A leucine near the C-terminus of the target, a DUF3892 domain-containing protein from Kushneria, lies where helices 3 and 4 of a 66-residue minibinder meet the target's surface. The structures and binding effects described here are model predictions, and experiments might show something different.

Target sequence: MHYRRVMATGCDPRGRITRLCNFSTGWVLVTATQAIREIETGRCQYYIQDDCGSSDLIVTRDREGCQLQVDPAGASRITLVNLLNC

Starting binder: MSKKKRKLLEFVRMARKGRKAAMSYYREAKAEGIQSKDSLAKMLHVAKNPTPRNIKNFAKYARRVQ

Modelled complex:
């Protein structure tokens, strides 16, 4: 399993996360759909990090399908809306 | 307030002026060598994409730097 740090996100007009980005390492951008697939198959885990710690992204489901959210059990304080946009 | 933090907040002012000012300030900050790799990566991203959202969120980050 590969761990990937998320440094920025993109969203649609409704605020749903559509893409994850990194500008410091070998991966650059993945779609939310691909990230969800990778999390669910155990190939990759995605996380955010700040000076308080790190939190994994988790997959949640609603009537419109799967979404990415920050695991509330994580130690980081930053939210996805407060990351940089890509 | 530390020198590191003051310069990140000054970058916010440069980014509000536009891409050219932000990029120039980023290059100076990189050469000075006091900023973390994380801060430099964020500054570069904002300099290339100085949207109101990116500037606002960078300013929040900068206020938390010690």

That leucine is L84. Each round makes one substitution in the parent, the best binder so far.

Round 1 tries N57D in helix 4, where the asparagine hydrogen bonds to the backbone of target V81 and L83 and rests against N82 and L83. Predicted affinity decreases, and N57 stays. The variant has no reliable placement on the target. Aspartate lacks the amide NH2, so it probably cannot satisfy the backbone carbonyls there.

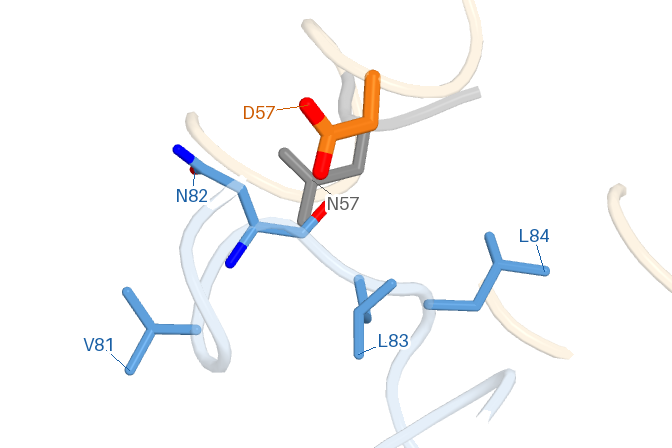
N57D beside target V81 to L84, with the old side chain gray, the new one orange and target residues blue. Each close-up shows one of several predicted models, with close polar atoms joined by dashes; the text counts only contacts that most of the models share.

Round 2 makes R64D at the end of helix 4, where arginine only grazes target D51 and I78. The predicted effect is neutral, and the parent is kept. Aspartate still brushes D51, and such marginal contact may explain why reversing the charge matters little.

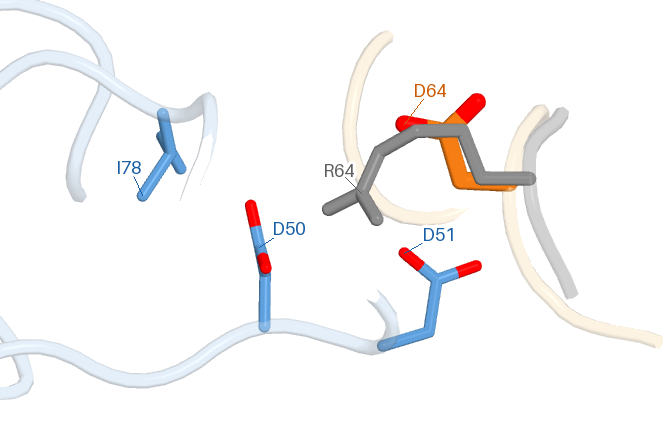
R64D with target D50, D51 and I78.

In round 3, N54E replaces a helix 4 asparagine that lies against target L84 and N85 and hydrogen bonds to the N85 backbone. The variant is predicted to bind more weakly and is dropped. Its bound position is uncertain, but a longer, charged side chain plausibly disrupts that bond.

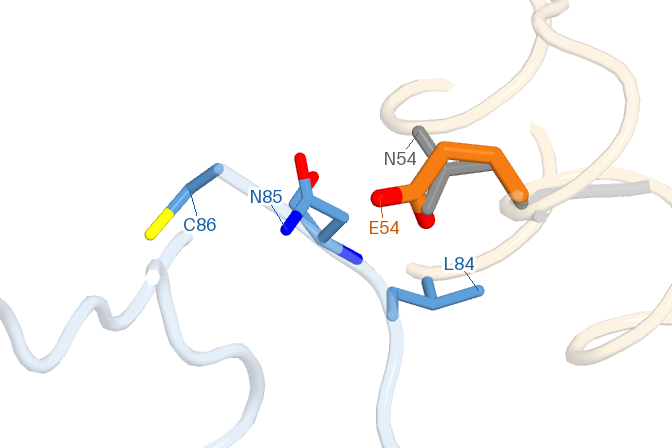
N54E overlaid on the parent's pose, near target L84, N85 and C86.

Round 4 tests R53Y, also in helix 4, where arginine leans on target N85. Predicted affinity increases, and this design becomes the parent. Tyrosine keeps the N85 contact and adds a hydrogen bond to the backbone of target V81. Elsewhere, binder R64 settles against target I78, while binder K60 loses its hydrogen bond to target N82. The gain likely comes from a rigid ring that covers the surface while holding a hydroxyl near the backbone.

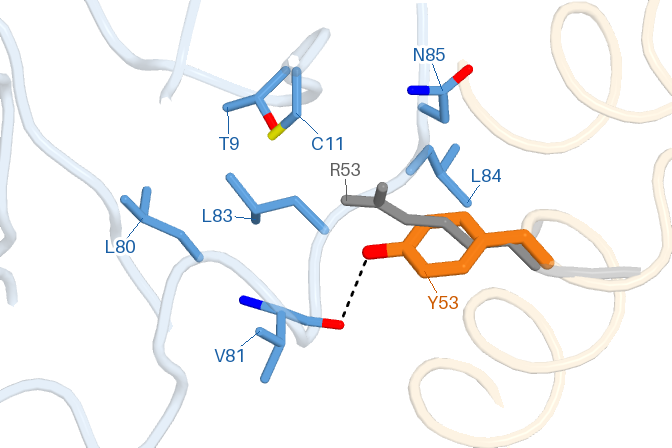
R53Y among target residues including V81, L83, L84 and N85.

Round 5 puts N57H at the asparagine that bonds to the backbone of target V81 and L83. The result is far inferior by the score and is discarded. Histidine keeps the V81 bond and touches target N82, but no longer engages L83, and binder R64 loses its packing against target I78. The ring apparently cannot reproduce the amide's geometry.

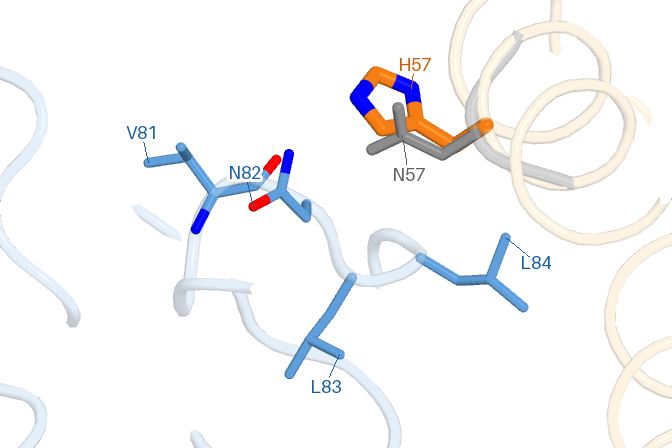
N57H with target V81, N82, L83 and L84.

In round 6, Y53D exchanges the tyrosine that contacts target V81 and N85. The predicted effect is strongly negative, so Y53 remains. No dependable complex emerges. Aspartate is probably too short to reach the V81 backbone, and it offers neither a donor nor a ring.

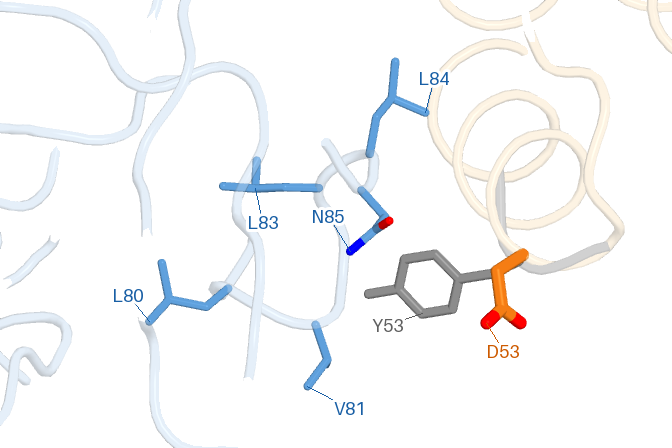
Y53D overlaid on the parent's pose, near target residues including V81 and N85.

Round 7 tries N54Q, lengthening the side chain that touches target L84 and bonds to the N85 backbone. Predicted affinity decreases sharply, and the parent stands. The variant cannot be placed with confidence. Since glutamine retains the amide, the loss suggests that reach matters as well as chemistry.

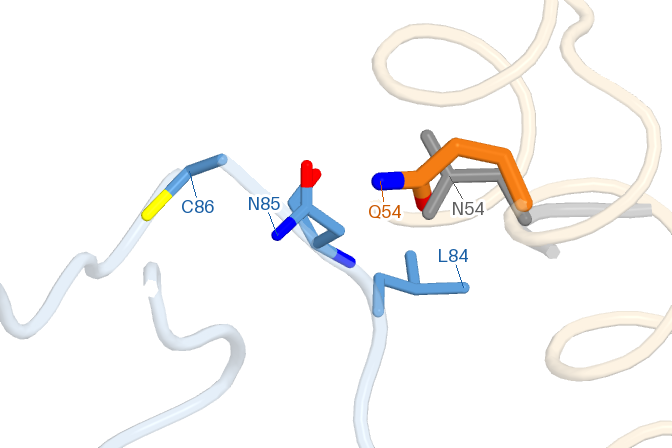
N54Q on the parent's pose, beside target L84, N85 and C86.

Round 8 moves to helix 3 with V46P, at a valine that sits against target L84. This design is predicted to bind much more weakly and is set aside. Its contacts are uncertain. Proline has no backbone NH and may distort the helix as well as alter the packing on L84.

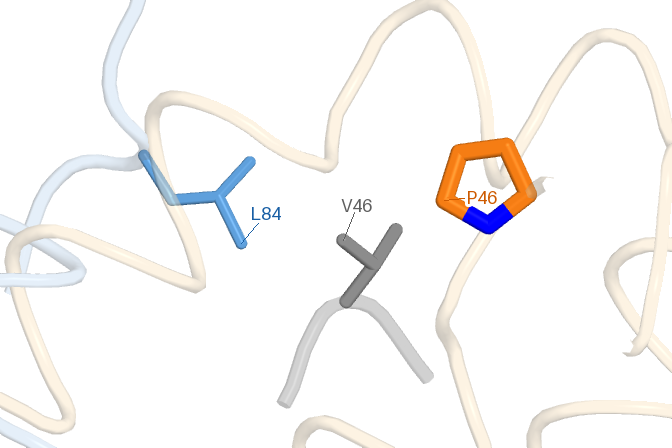
V46P on the parent's pose, beside target L84.

In round 9, A41Q changes a helix 3 alanine in contact with target F23. The variant is far inferior by the score, so alanine stays. No clear binding mode is found, possibly because a space that suits a methyl group cannot hold a long polar side chain.

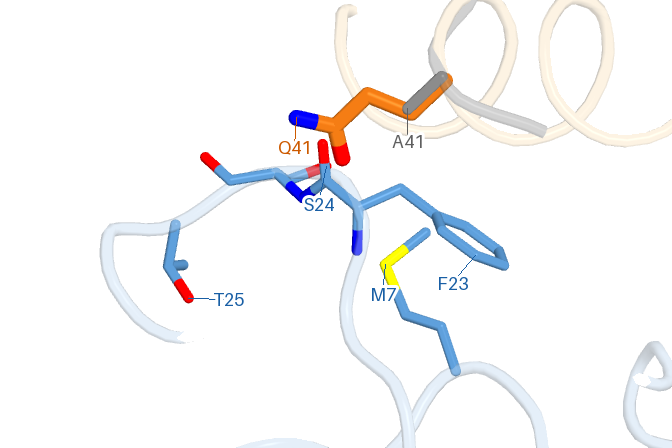
A41Q overlaid on the parent's pose, with target M7, F23, S24 and T25.

Round 10 makes N54S, shortening the residue that meets target L84 and the N85 backbone. The predicted effect is strongly negative, and N54 is retained. There is no trustworthy pose, but serine may fall short of the backbone. Together with glutamate and glutamine, it points to a need for asparagine's particular length and bonding pattern.

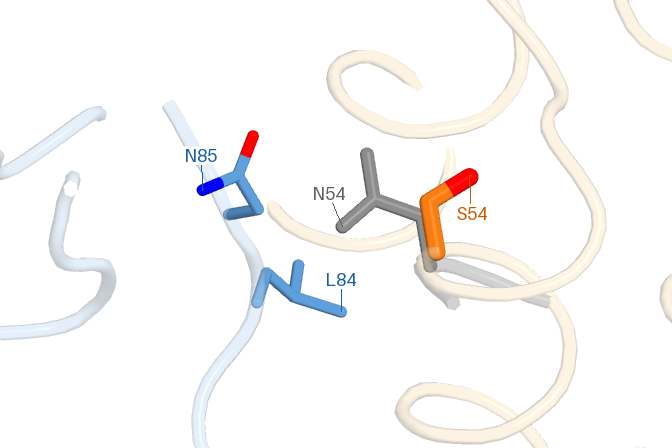
N54S on the parent's pose, next to target L84 and N85.

Round 11 applies N57D to the Y53 parent, whose asparagine still bonds to the backbone of target V81 and L83. Predicted affinity decreases steeply, and the substitution is rejected. The binder again lacks a credible placement, suggesting that tyrosine cannot make up for the missing donor.

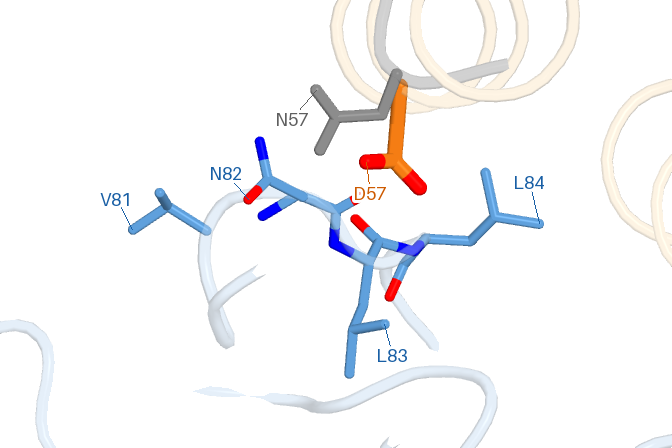
N57D overlaid on the parent's pose, along target V81 to L84.

Round 12 tests K42M in helix 3, where lysine lies against target M7 and L84 with its charge close to target R5. The design is predicted to bind much more tightly and becomes the parent. Methionine rests on L84, and binder K37 now touches target S24 and hydrogen bonds to its backbone. The likely explanation is that methionine preserves the nonpolar packing of the lysine chain while removing repulsion from R5.

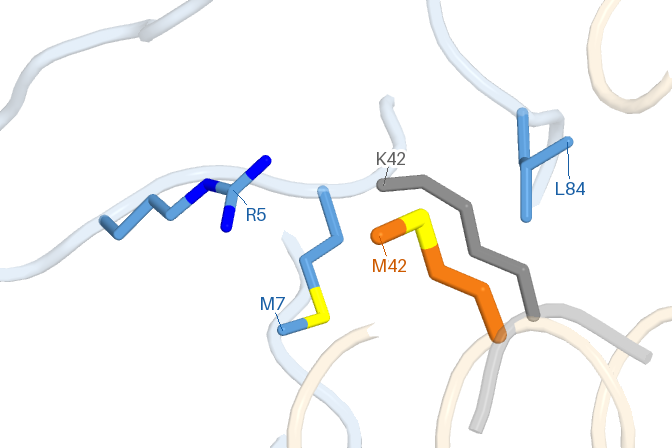
K42M with target R5, M7 and L84.

In round 13, N57D goes into the parent carrying M42 and Y53, where asparagine makes the same bonds to target V81 and L83. It is far inferior by the score and is not kept. Once more the pose is unresolved, so the need for the amide appears to hold in each background tested.

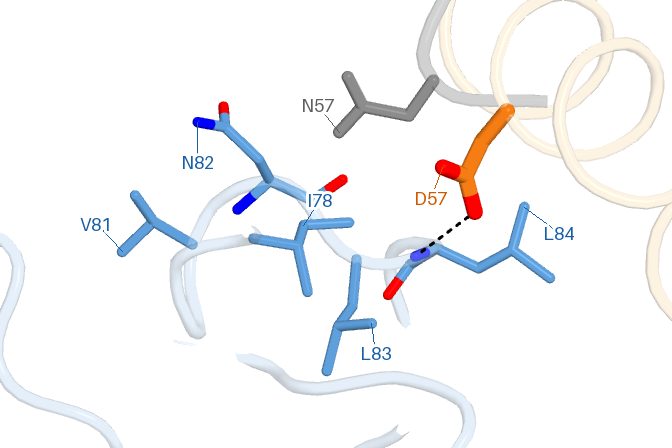
N57D with target I78 and V81 to L84.

Round 14 makes I55V at a helix 4 residue with no lasting target contact. Predicted affinity is essentially unchanged, and isoleucine stays. Valine does not engage the target either, which probably makes the lost carbon unimportant.

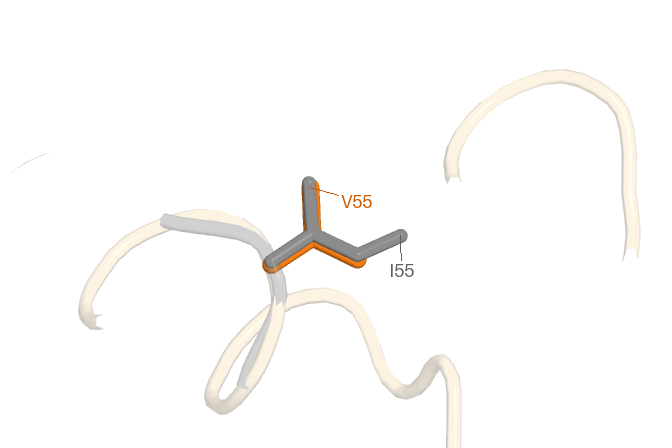
I55V, with no target residue near enough to draw.

Round 15 tries K37I in helix 3, replacing the lysine that touches target S24 and bonds to its backbone. The variant is level with the parent by the score and is not carried forward. Isoleucine only skims S24. The lysine's bond therefore seems dispensable and is unlikely to explain the gain from K42M.

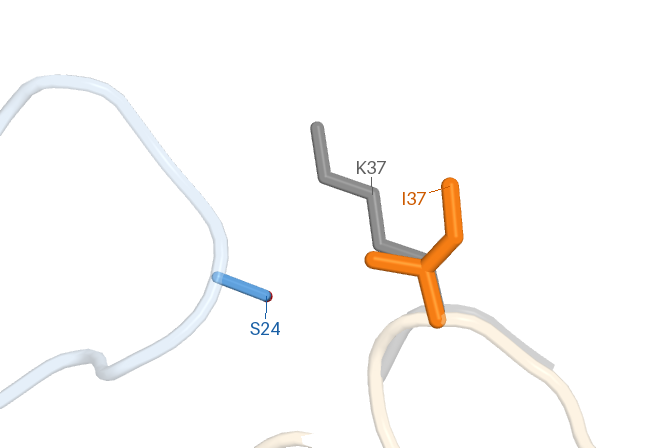
K37I next to target S24.

In round 16, N57S shortens the residue that bonds to target V81 and L83 and lies against N82. The design is predicted to bind far more weakly, and the parent stands. Serine hydrogen bonds to the backbone of target N82, L83 and L84 and touches L84, but misses V81. These contacts alone do not explain so large a loss. Histidine kept the V81 bond and also fared badly, so asparagine's bridge between V81 and L83 may be what counts.

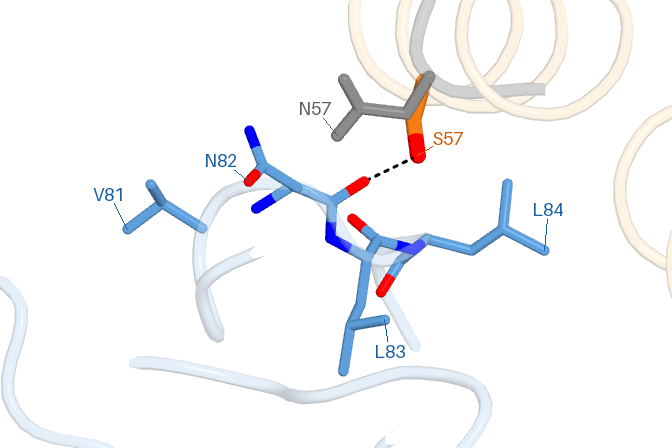
N57S beside target V81, N82, L83 and L84.

Round 17 makes K60G in helix 4, where lysine now has only glancing contact with target N82. The predicted effect is positive, and the substitution is kept. Glycine makes no persistent contact with the target, so the contacts leave the gain unexplained.

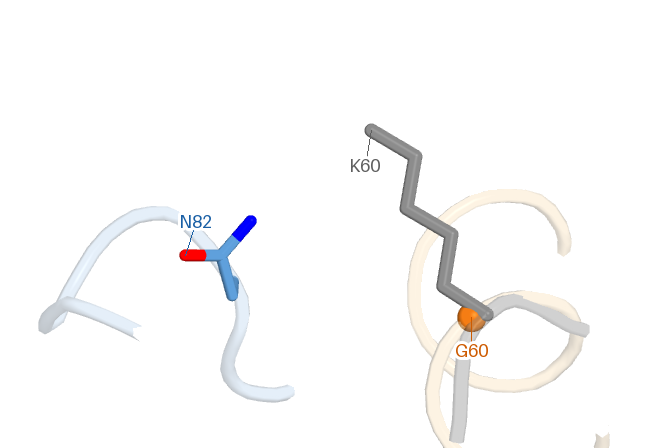
K60G near target N82.

The best design combines K42M, R53Y and K60G. It is predicted to bind much more tightly than the starting binder, and its interface is modelled with confidence.

Final binder: MSKKKRKLLEFVRMARKGRKAAMSYYREAKAEGIQSKDSLAMMLHVAKNPTPYNIKNFAGYARRVQ

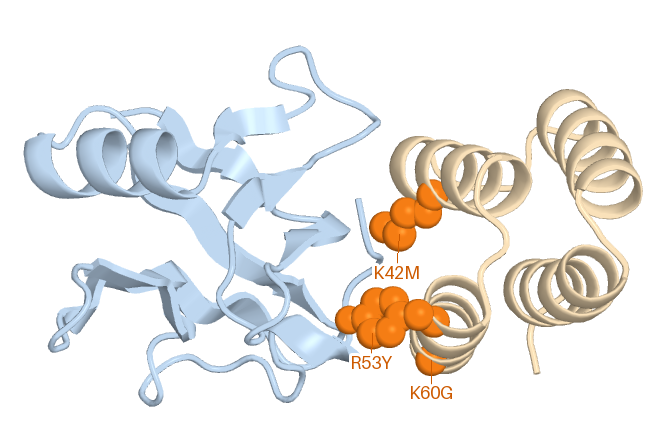
The final complex, with the target pale blue, the binder pale orange and side chains that differ from the start as orange spheres.

The predictions favor a binder that pairs nonpolar packing around target L84, M7 and F23 with well-placed hydrogen bonds to the target backbone from V81 to N85. On helix 3, that means a small residue such as alanine at 41 against F23, an uncharged hydrophobic chain such as methionine at 42 against M7 and L84, and a nonpolar residue such as valine at 46. Binder D38 forms a salt bridge with target R5, and binder H45 contacts target F23, L84 and the N85 backbone, though neither is tested by substitution.

On helix 4, the predictions favor tyrosine at 53 and asparagine at both 54 and 57, all bonding to the target backbone. Glycine is preferred to lysine at 60 for unclear reasons, while binder positions 37, 55 and 64 tolerate the substitutions tried. The predictions disfavor a positive charge at 42 beside target R5, glutamine at 41, proline at 46, acidic residues at 53, 54 or 57, and even modest changes in the size or shape of either asparagine.